# Side-chain requirements of a nanobody designed against arsenate reductase

The target was arsenate reductase from *Psittacicella*.

Target sequence: MTESITVYGIKTCTTVRLHIKVLKEQGFNVDFHDYLSQGVDKDKFTQALQDLGWDQVINLRARNFATLGAEAKEYFKQLAQTKNHEFDEKGFALVQEQPRIIKRPLVERNGHFQLN

Starting nanobody, numbered sequentially along the chain: QVKLEESGGGLVQAGGSLRLSCAASGRTSSIYLMGWFRQTPGKERELVAAILIGLGATHYADSVKGRFTISRDNAKSTVYLQMNSLKPEDTAVYYCAAADYYDYEFYWGPGTQVTVSS

Structure prediction before any mutation:
Amino acid sequence: MTESITVYGIKTCTTVRLHIKVLKEQGFNVDFHDYLSQGVDKDKFTQALQDLGWDQVINLRARNFATLGAEAKEYFKQLAQTKNHEFDEKGFALVQEQPRIIKRPLVERNGHFQLN
Amino acid sequence: QVKLEESGGGLVQAGGSLRLSCAASGRTSSIYLMGWFRQTPGKERELVAAILIGLGATHYADSVKGRFTISRDNAKSTVYLQMNSLKPEDTAVYYCAAADYYDYEFYWGPGTQVTVSS
């Protein structure tokens, strides 16, 4: 059976594009979700949080994270510091405004998310 | 920070073989992909081969398929490029590259020269 994988990221990211190319050559059925053109799906993001947590899903070192307002940055740091795995409405709204702060690539296999 | 260092380059006759090594050091646990690029003067770097660290899946440029093999040492953060049946067209500086979850650009090594004489 051909195994299906969904890769989540930014279409223009060269490291993500190479990751997808390698998976396809290995024979995986690869779907790509581009956060910028397709948005951040609430149900999928909730699953990613359950599997990984805010501390693993958000790239606190990203340039786009550094440009957030002070309150938003502190809010994400608290979510990450407590290793929260639960959906958070305020956190999700901020992610939808700036999806570039999500670590990439995120990989979904068999209904679960992992880093690579 | 991630640092990459290539070794194994040199001069070889056409039809010969070389094995390149790339050792990664520093924060290596977040590296998910490593690979090799090559560059000739006046041209952009081109992808030669890549390997996903977790799955071990590989990709090769068409020009090297069947001749080059990328592999990794599971116990070390090291990747290799076995280059067989070398051609003069393979002459280039070979660069090791790595990608991690925190920085969205490749980390690069300083490069190693491979020269294939006819």
């Amino acid at each position: 059976m051909t195994e299906s994988i969904t890769v989540y990221g930014i279409k223009t990211c060269t490291t993500v594009r190479l990751h997808i190319k390698v998976l396809k050559e290995q024979g995986f059925n690869v779907d790509f979700h581009d956060y910028l053109s397709q948005g951040v799906d609430k149900d999928k993001f909730t699953q990613a949080l359950q599997d990984l947590g805010w501390d693993q899903v958000i790239n606190l070192r990203a340039r786009n994270f550094a440009t957030l307002g002070a309150e938003a940055k502190e809010y994400f740091k608290q979510l990450a510091q407590t290793k929260n795995h639960e959906f958070d409405e305020k956190g999700f709204a901020l992610v939808q405004e700036q999806p570039r702060i999500i670590k990439r690539p995120l990989v979904e296999r068999n209904g679960h998310f992992q880093l690579n | 920070q991630v640092k990459l260092e290539e070794s194994g380059g040199g001069l070889v006759q056409a039809g010969g073989s070389l094995r390149l090594s790339c050792a990664a050091s520093g924060r290596t646990s977040s590296i998910y992909l490593m690979g090799w690029f090559r560059q000739t003067p006046g041209k952009e770097r081109e992808l030669v081969a890549a390997i996903l660290i977790g799955l071990g899946a590989t990709h090769y440029a068409d020009s090297v398929k069947g001749r080059f093999t990328i592999s990794r040492d599971n116990a070390k953060s090291t990747v290799y490029l076995q280059m067989n049946s070398l051609k003069p067209e393979d002459t280039a500086v070979y660069y090791c590259a790595a990608a991690d979850y925190y920085d969205y650009e490749f980390y690069w090594g300083p490069g190693t020269q491979v020269t294939v004489s006819s």

Nothing was measured experimentally; all structures and effects on binding were model predictions.

## 1. F106I

The first candidate, carrying F106I in CDR3, scored below the starting nanobody, which remained the parent. Phenylalanine had rested against T15 and L18 on a target helix, whereas isoleucine touched T14 and T15. Binder residues L47 and A50 also lost contact with L18, so poorer coverage of this hydrophobic side chain was a plausible cause.

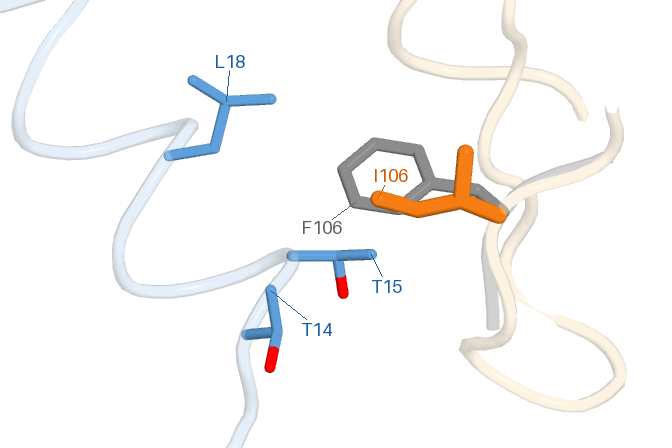
F106I beside target T14, T15 and L18, with the old side chain in gray, the new one in orange and target residues in blue. These views use one predicted model apiece and draw its polar contacts as dashes; the text follows the consensus of the predictions, so the two can differ.

## 2. L33F

Predicted affinity decreased with L33F in CDR1, and the mutation was dropped. Both side chains met target L18, but with phenylalanine, binder A50 left L18, H59 left target K21, and framework K65 lost its salt bridge to target E25. The larger ring may have disturbed the fit along the helix.

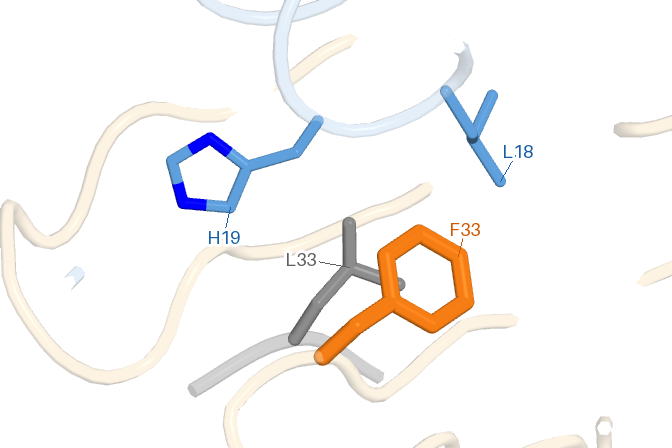
L33F beside target L18 and H19.

## 3. Y102K

The CDR3 mutation Y102K was predicted to bind worse and was not kept. Tyrosine had lain against target R61 and K103, hydrogen-bonding to K103 and, through its backbone, to N59. Lysine retained only the R61 contact, and its positive charge was probably ill suited to these basic neighbors.

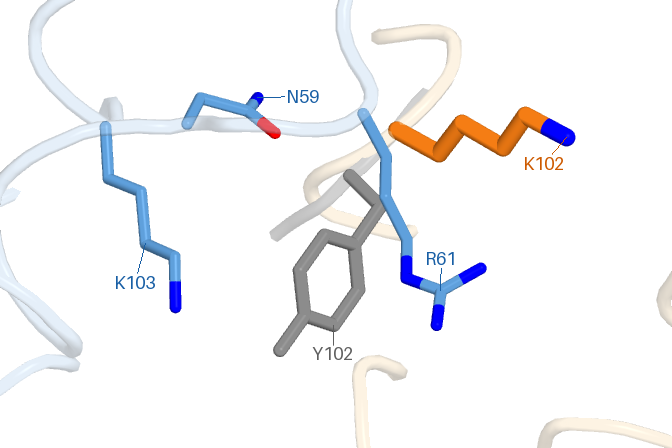
Y102K with target N59, R61 and K103.

## 4. A57G

With A57G in CDR2, the candidate scored above the parent and replaced it. Alanine had contacted target Q26, while glycine only grazed V22 and Q26. Nearby, binder L55 gained a contact with target L23, although Y101 lost its hydrogen bonds to the target backbone at L115 and N116. Glycine's flexibility may have let CDR2 settle against the helix.

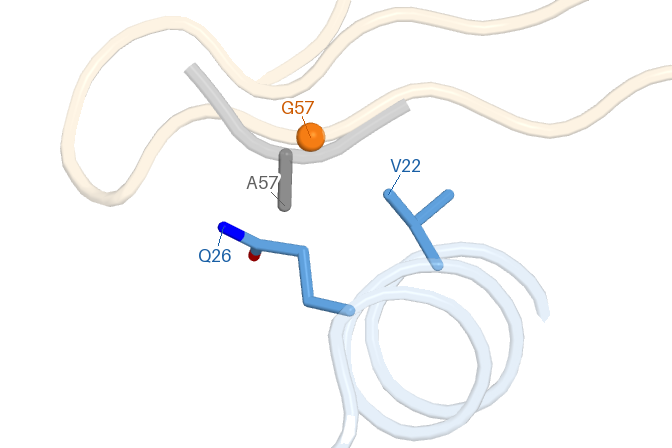
A57G near target V22 and Q26.

## 5. Y101F

Y101F in CDR3 left predicted affinity essentially unchanged, so the A57G parent stood. Tyrosine had contacted target K103 and L115, and phenylalanine met P105, L115 and N116. The hydroxyl therefore appeared dispensable.

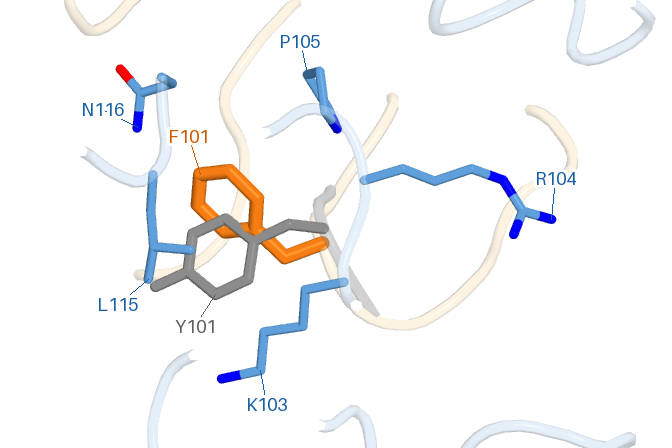
Y101F among target K103, R104, P105, L115 and N116.

## 6. F106S

The modelled interface deteriorated sharply with F106S in CDR3, which was discarded. In the parent, phenylalanine covered target T14, T15 and L18. The serine candidate could not be placed reliably on the target, leaving no contacts to compare. A small polar group presumably could not replace the ring's hydrophobic surface.

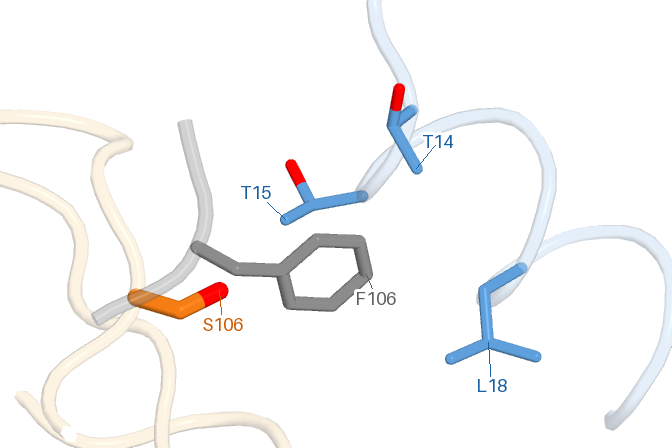
F106S with target T14, T15 and L18.

## 7. Y101W

Y101W in CDR3 was expected to reduce affinity, and the parent was retained. Where tyrosine had touched target K103 and L115, tryptophan reached P105, L115 and N116, and its backbone hydrogen-bonded to N59. However, binder L55 and H59 parted from target L23 and K21, respectively. Accommodating the bulkier ring may have come at the expense of CDR2 packing.

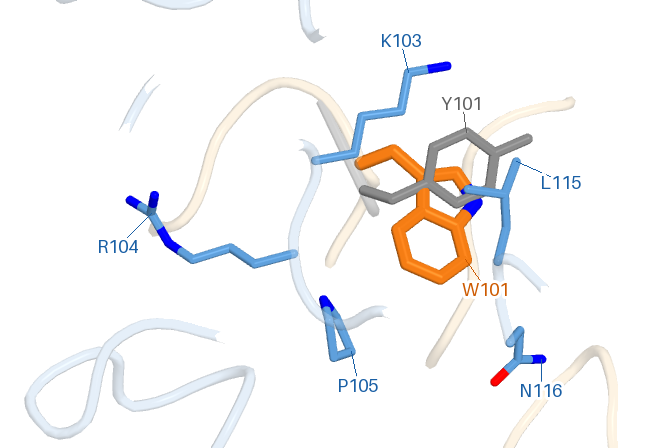
Y101W among target K103, R104, P105, L115 and N116.

## 8. A99S

The candidate bearing A99S in CDR3 scored below the parent and was set aside. Serine preserved alanine's contact with target T15, but binder F106 lost its packing against target T14 and L18. A hydroxyl may have been hard to accommodate here without displacing that ring.

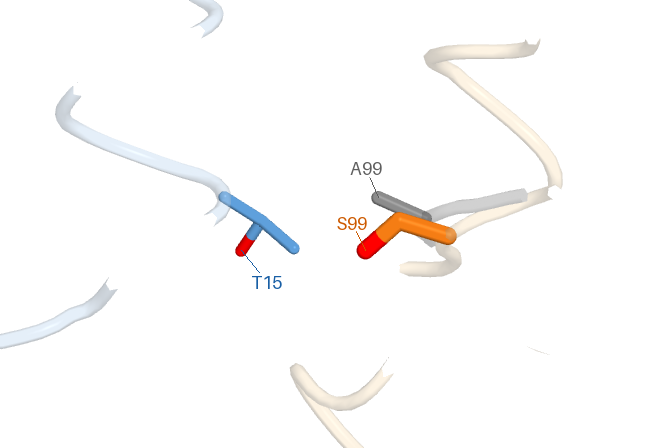
A99S against target T15.

## 9. L33N, G57Q, Y104S and E105S

Combining L33N in CDR1, G57Q in CDR2, and Y104S and E105S in CDR3 greatly decreased predicted affinity, and none was kept. No dependable binding geometry emerged. In the parent, L33 had packed against target L18 and H19, while Y104 lay against target R104 and hydrogen-bonded to N59 and the I102 backbone. Binder G57 and E105 had made only glancing contact. Losing L33 and Y104 thus seemed the likelier cause, although no mutation was isolated.

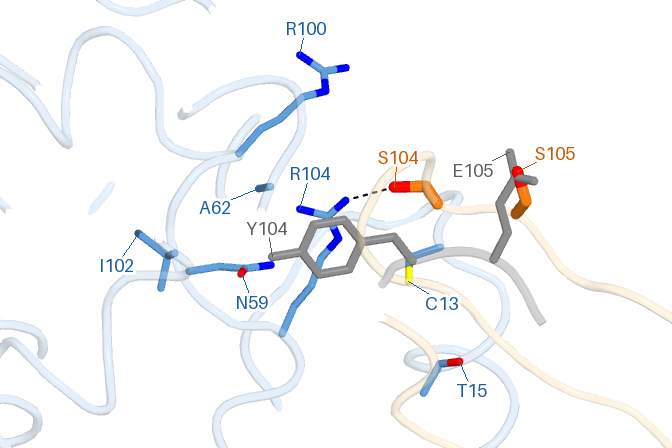
Y104S and E105S with target residues including T15, N59, I102 and R104.

## 10. Y102K

On the A57G parent, Y102K was again predicted to bind worse and was dropped. Lysine still touched target R61, but tyrosine's contact with K103 and backbone hydrogen bond to N59 were gone. The repetition supported the inference that this basic patch disfavored a positive side chain.

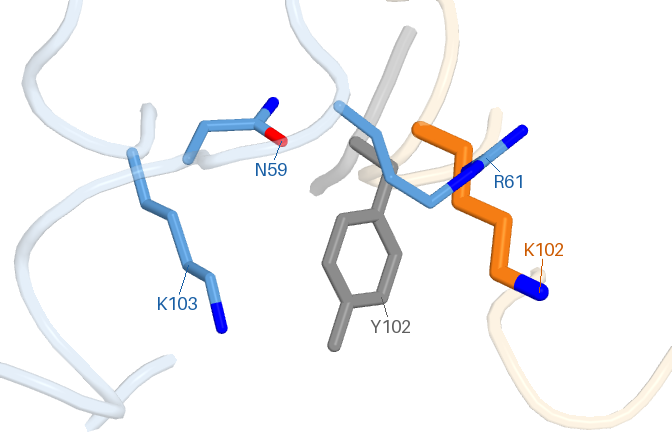
Y102K beside target N59, R61 and K103.

## 11. Y32F

Predicted affinity increased with Y32F in CDR1, which joined A57G in the new parent. Phenylalanine kept the ring's contacts with target H19, P105 and N116, and packed against T15 where tyrosine had formed a hydrogen bond. That bond may not have repaid the cost of removing water from the hydroxyl.

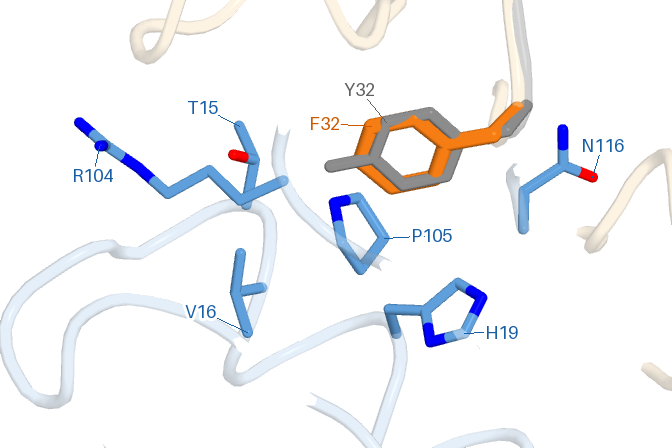
Y32F among target residues including T15, H19, P105 and N116.

## 12. Y101T

Y101T in CDR3 scored about level with the parent and was not adopted. Tyrosine's packing against target K103 and L115 gave way to marginal contacts with N59, K103, R104 and N116. The aromatic ring apparently contributed little overall, despite lying in the interface.

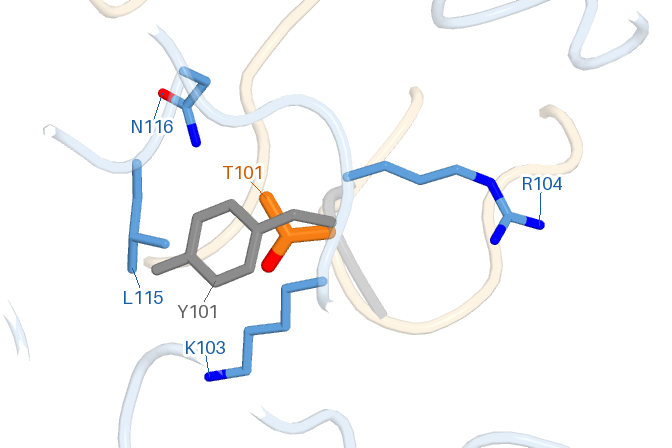
Y101T near target K103, R104, L115 and N116.

## 13. Y104D

The CDR3 mutation Y104D was predicted to bind about as well as the parent, which stayed in place. Tyrosine had contacted target C13 and R104 and hydrogen-bonded to N59. Aspartate kept the C13 contact and formed a salt bridge with R104, which plausibly offset the lost ring and hydrogen bond.

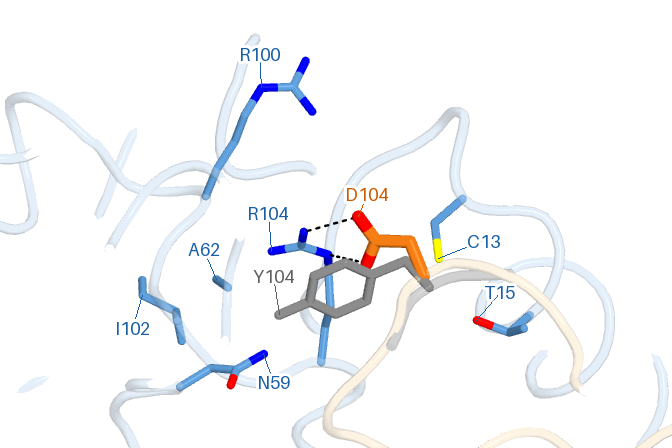
Y104D with target residues including C13, N59 and R104.

## 14. A99L

A99L in CDR3 scored far below the parent and was rejected. Leucine, like alanine, touched target T15, but binder L47 and A50 separated from target L18, and Y102 lost its backbone hydrogen bond to target N59. Together with A99S, this suggested room for little more than a methyl group.

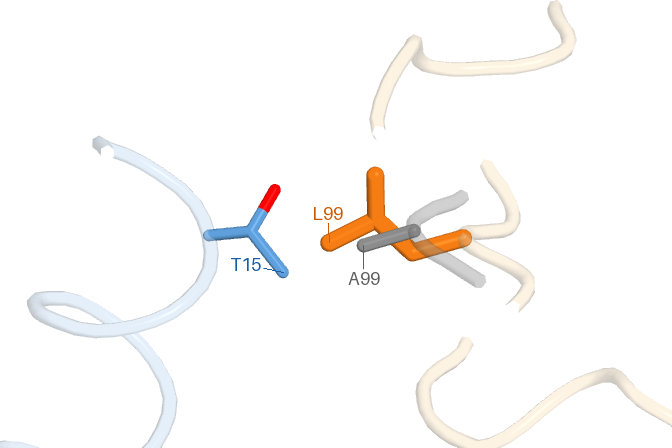
A99L against target T15.

## 15. Y104K

The modelled interface deteriorated with Y104K in CDR3, so tyrosine was retained. Lysine merely brushed target C13, T14, T15 and R104, giving up the ring's packing and the hydrogen bond to N59. Unlike aspartate, it offered no compensating salt bridge and may have been repelled by R104.

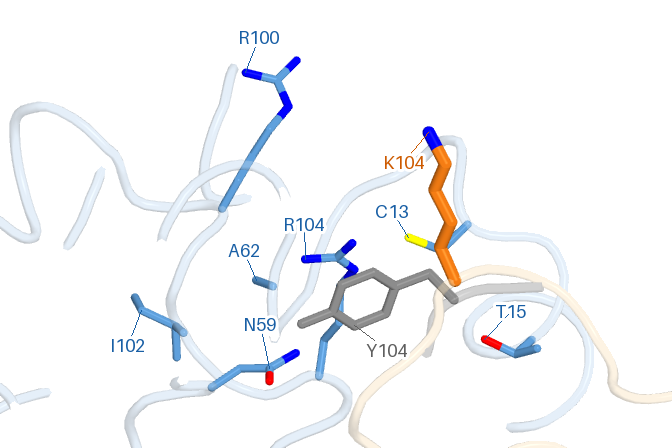
Y104K with target residues including C13, T15, N59 and R104.

## 16. Y104E

Y104E, at the same CDR3 position, was expected to reduce affinity and was not carried forward. Glutamate lost the hydrogen bond to target N59, yet kept the packing against C13 and R104 and formed salt bridges with R100 and R104. These contacts did not explain why it fared worse than aspartate, although its longer side chain may have been costlier to immobilize.

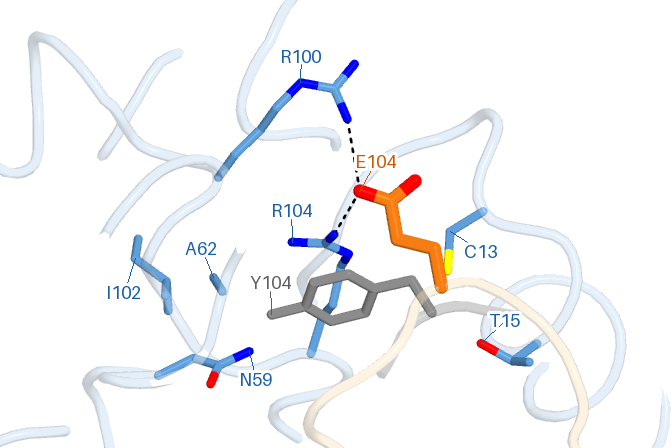
Y104E with target residues including C13, R100 and R104.

## 17. Y101T, Y102F, Y104D and F106L

When Y101T, Y102F, Y104D and F106L were combined in CDR3, the modelled interface improved, and the candidate became the parent. T101 made only faint contact. F102 lacked tyrosine's hydrogen bond to target K103 but kept the packing against R61 and K103 and the backbone bond to N59. D104 touched target C13, formed a salt bridge with R104 and gained a backbone-to-backbone hydrogen bond with T15. L106 exchanged target T15 for T14 while holding L18, which isoleucine had lost.

Y101T and Y104D had each been neutral alone, so the gain could have come from the other mutations or from their combination.

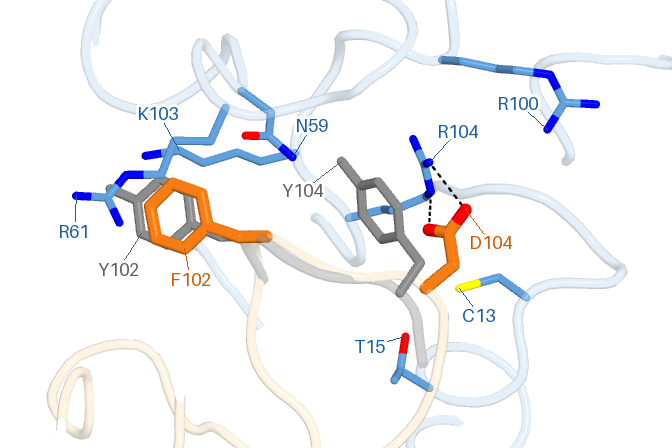
Y104D and Y102F with target residues including C13, T15, N59, R61, K103 and R104.

## 18. G57R, D100E, F102L and D104E

A candidate with G57R in CDR2 and D100E, F102L and D104E in CDR3 was predicted to bind much worse and was discarded. Unlike glycine, R57 reached target F28, but it also brought a positive charge close to target R109. L102 touched target N59 and R61, losing the K103 contact and the backbone hydrogen bond. E100 scarcely met the target, while E104 added a salt bridge to target R100. Charge repulsion, the missing ring and the longer acid at 104 could each have contributed.

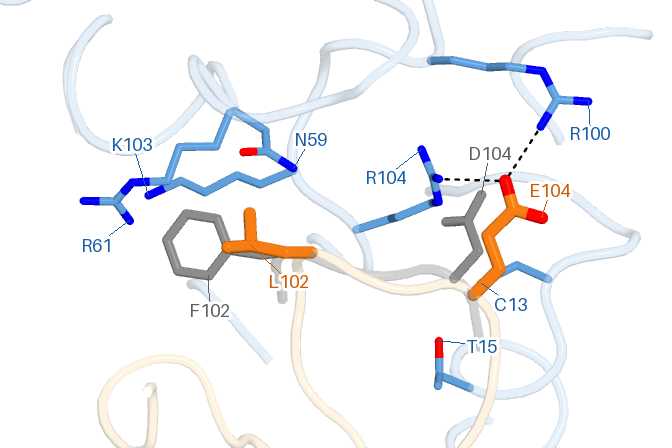
D104E and F102L with target residues including N59, R61, R100, K103 and R104.

## The final design and the target's preferences

Candidate 17 was the best overall, carrying Y32F, A57G, Y101T, Y102F, Y104D and F106L. It scored far above the starting nanobody, and its interface was predicted with confidence.

Final sequence: QVKLEESGGGLVQAGGSLRLSCAASGRTSSIFLMGWFRQTPGKERELVAAILIGLGGTHYADSVKGRFTISRDNAKSTVYLQMNSLKPEDTAVYYCAAADTFDDELYWGPGTQVTVSS

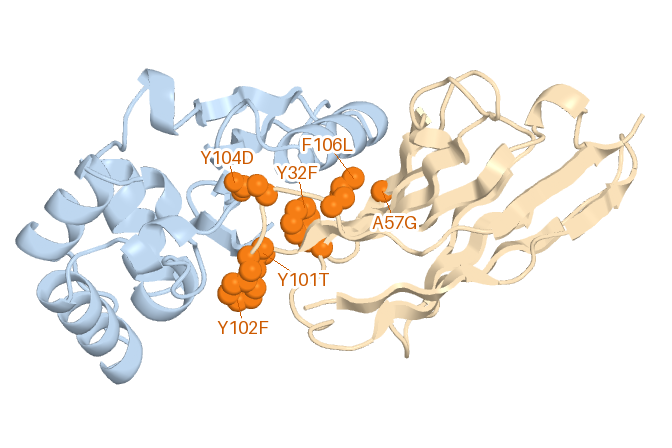
The final complex, with the target in pale blue, the binder in pale orange and side chains that differ from the start as orange spheres.

The predictions favored hydrophobic coverage of the target's helical face from T14 to L23. Binder L33 and L106 covered L18, L52 and L55 met L23, and F32 bridged T15 and H19 to P105 and N116. Binder H59 lay further along the helix, where K65 paired with target E25. Phenylalanine was preferred to tyrosine at binder position 32, and small residues were favored at 57 (glycine) and 99 (alanine).

Facing the target's basic loops, the predictions favored an aromatic ring at binder position 102 and either tyrosine or aspartate at 104. Position 101 accepted tyrosine, phenylalanine or threonine. They argued against lysine at 102 or 104, glutamate at 104, serine or leucine at 99, phenylalanine at 33, tryptophan at 101, and isoleucine or serine at 106.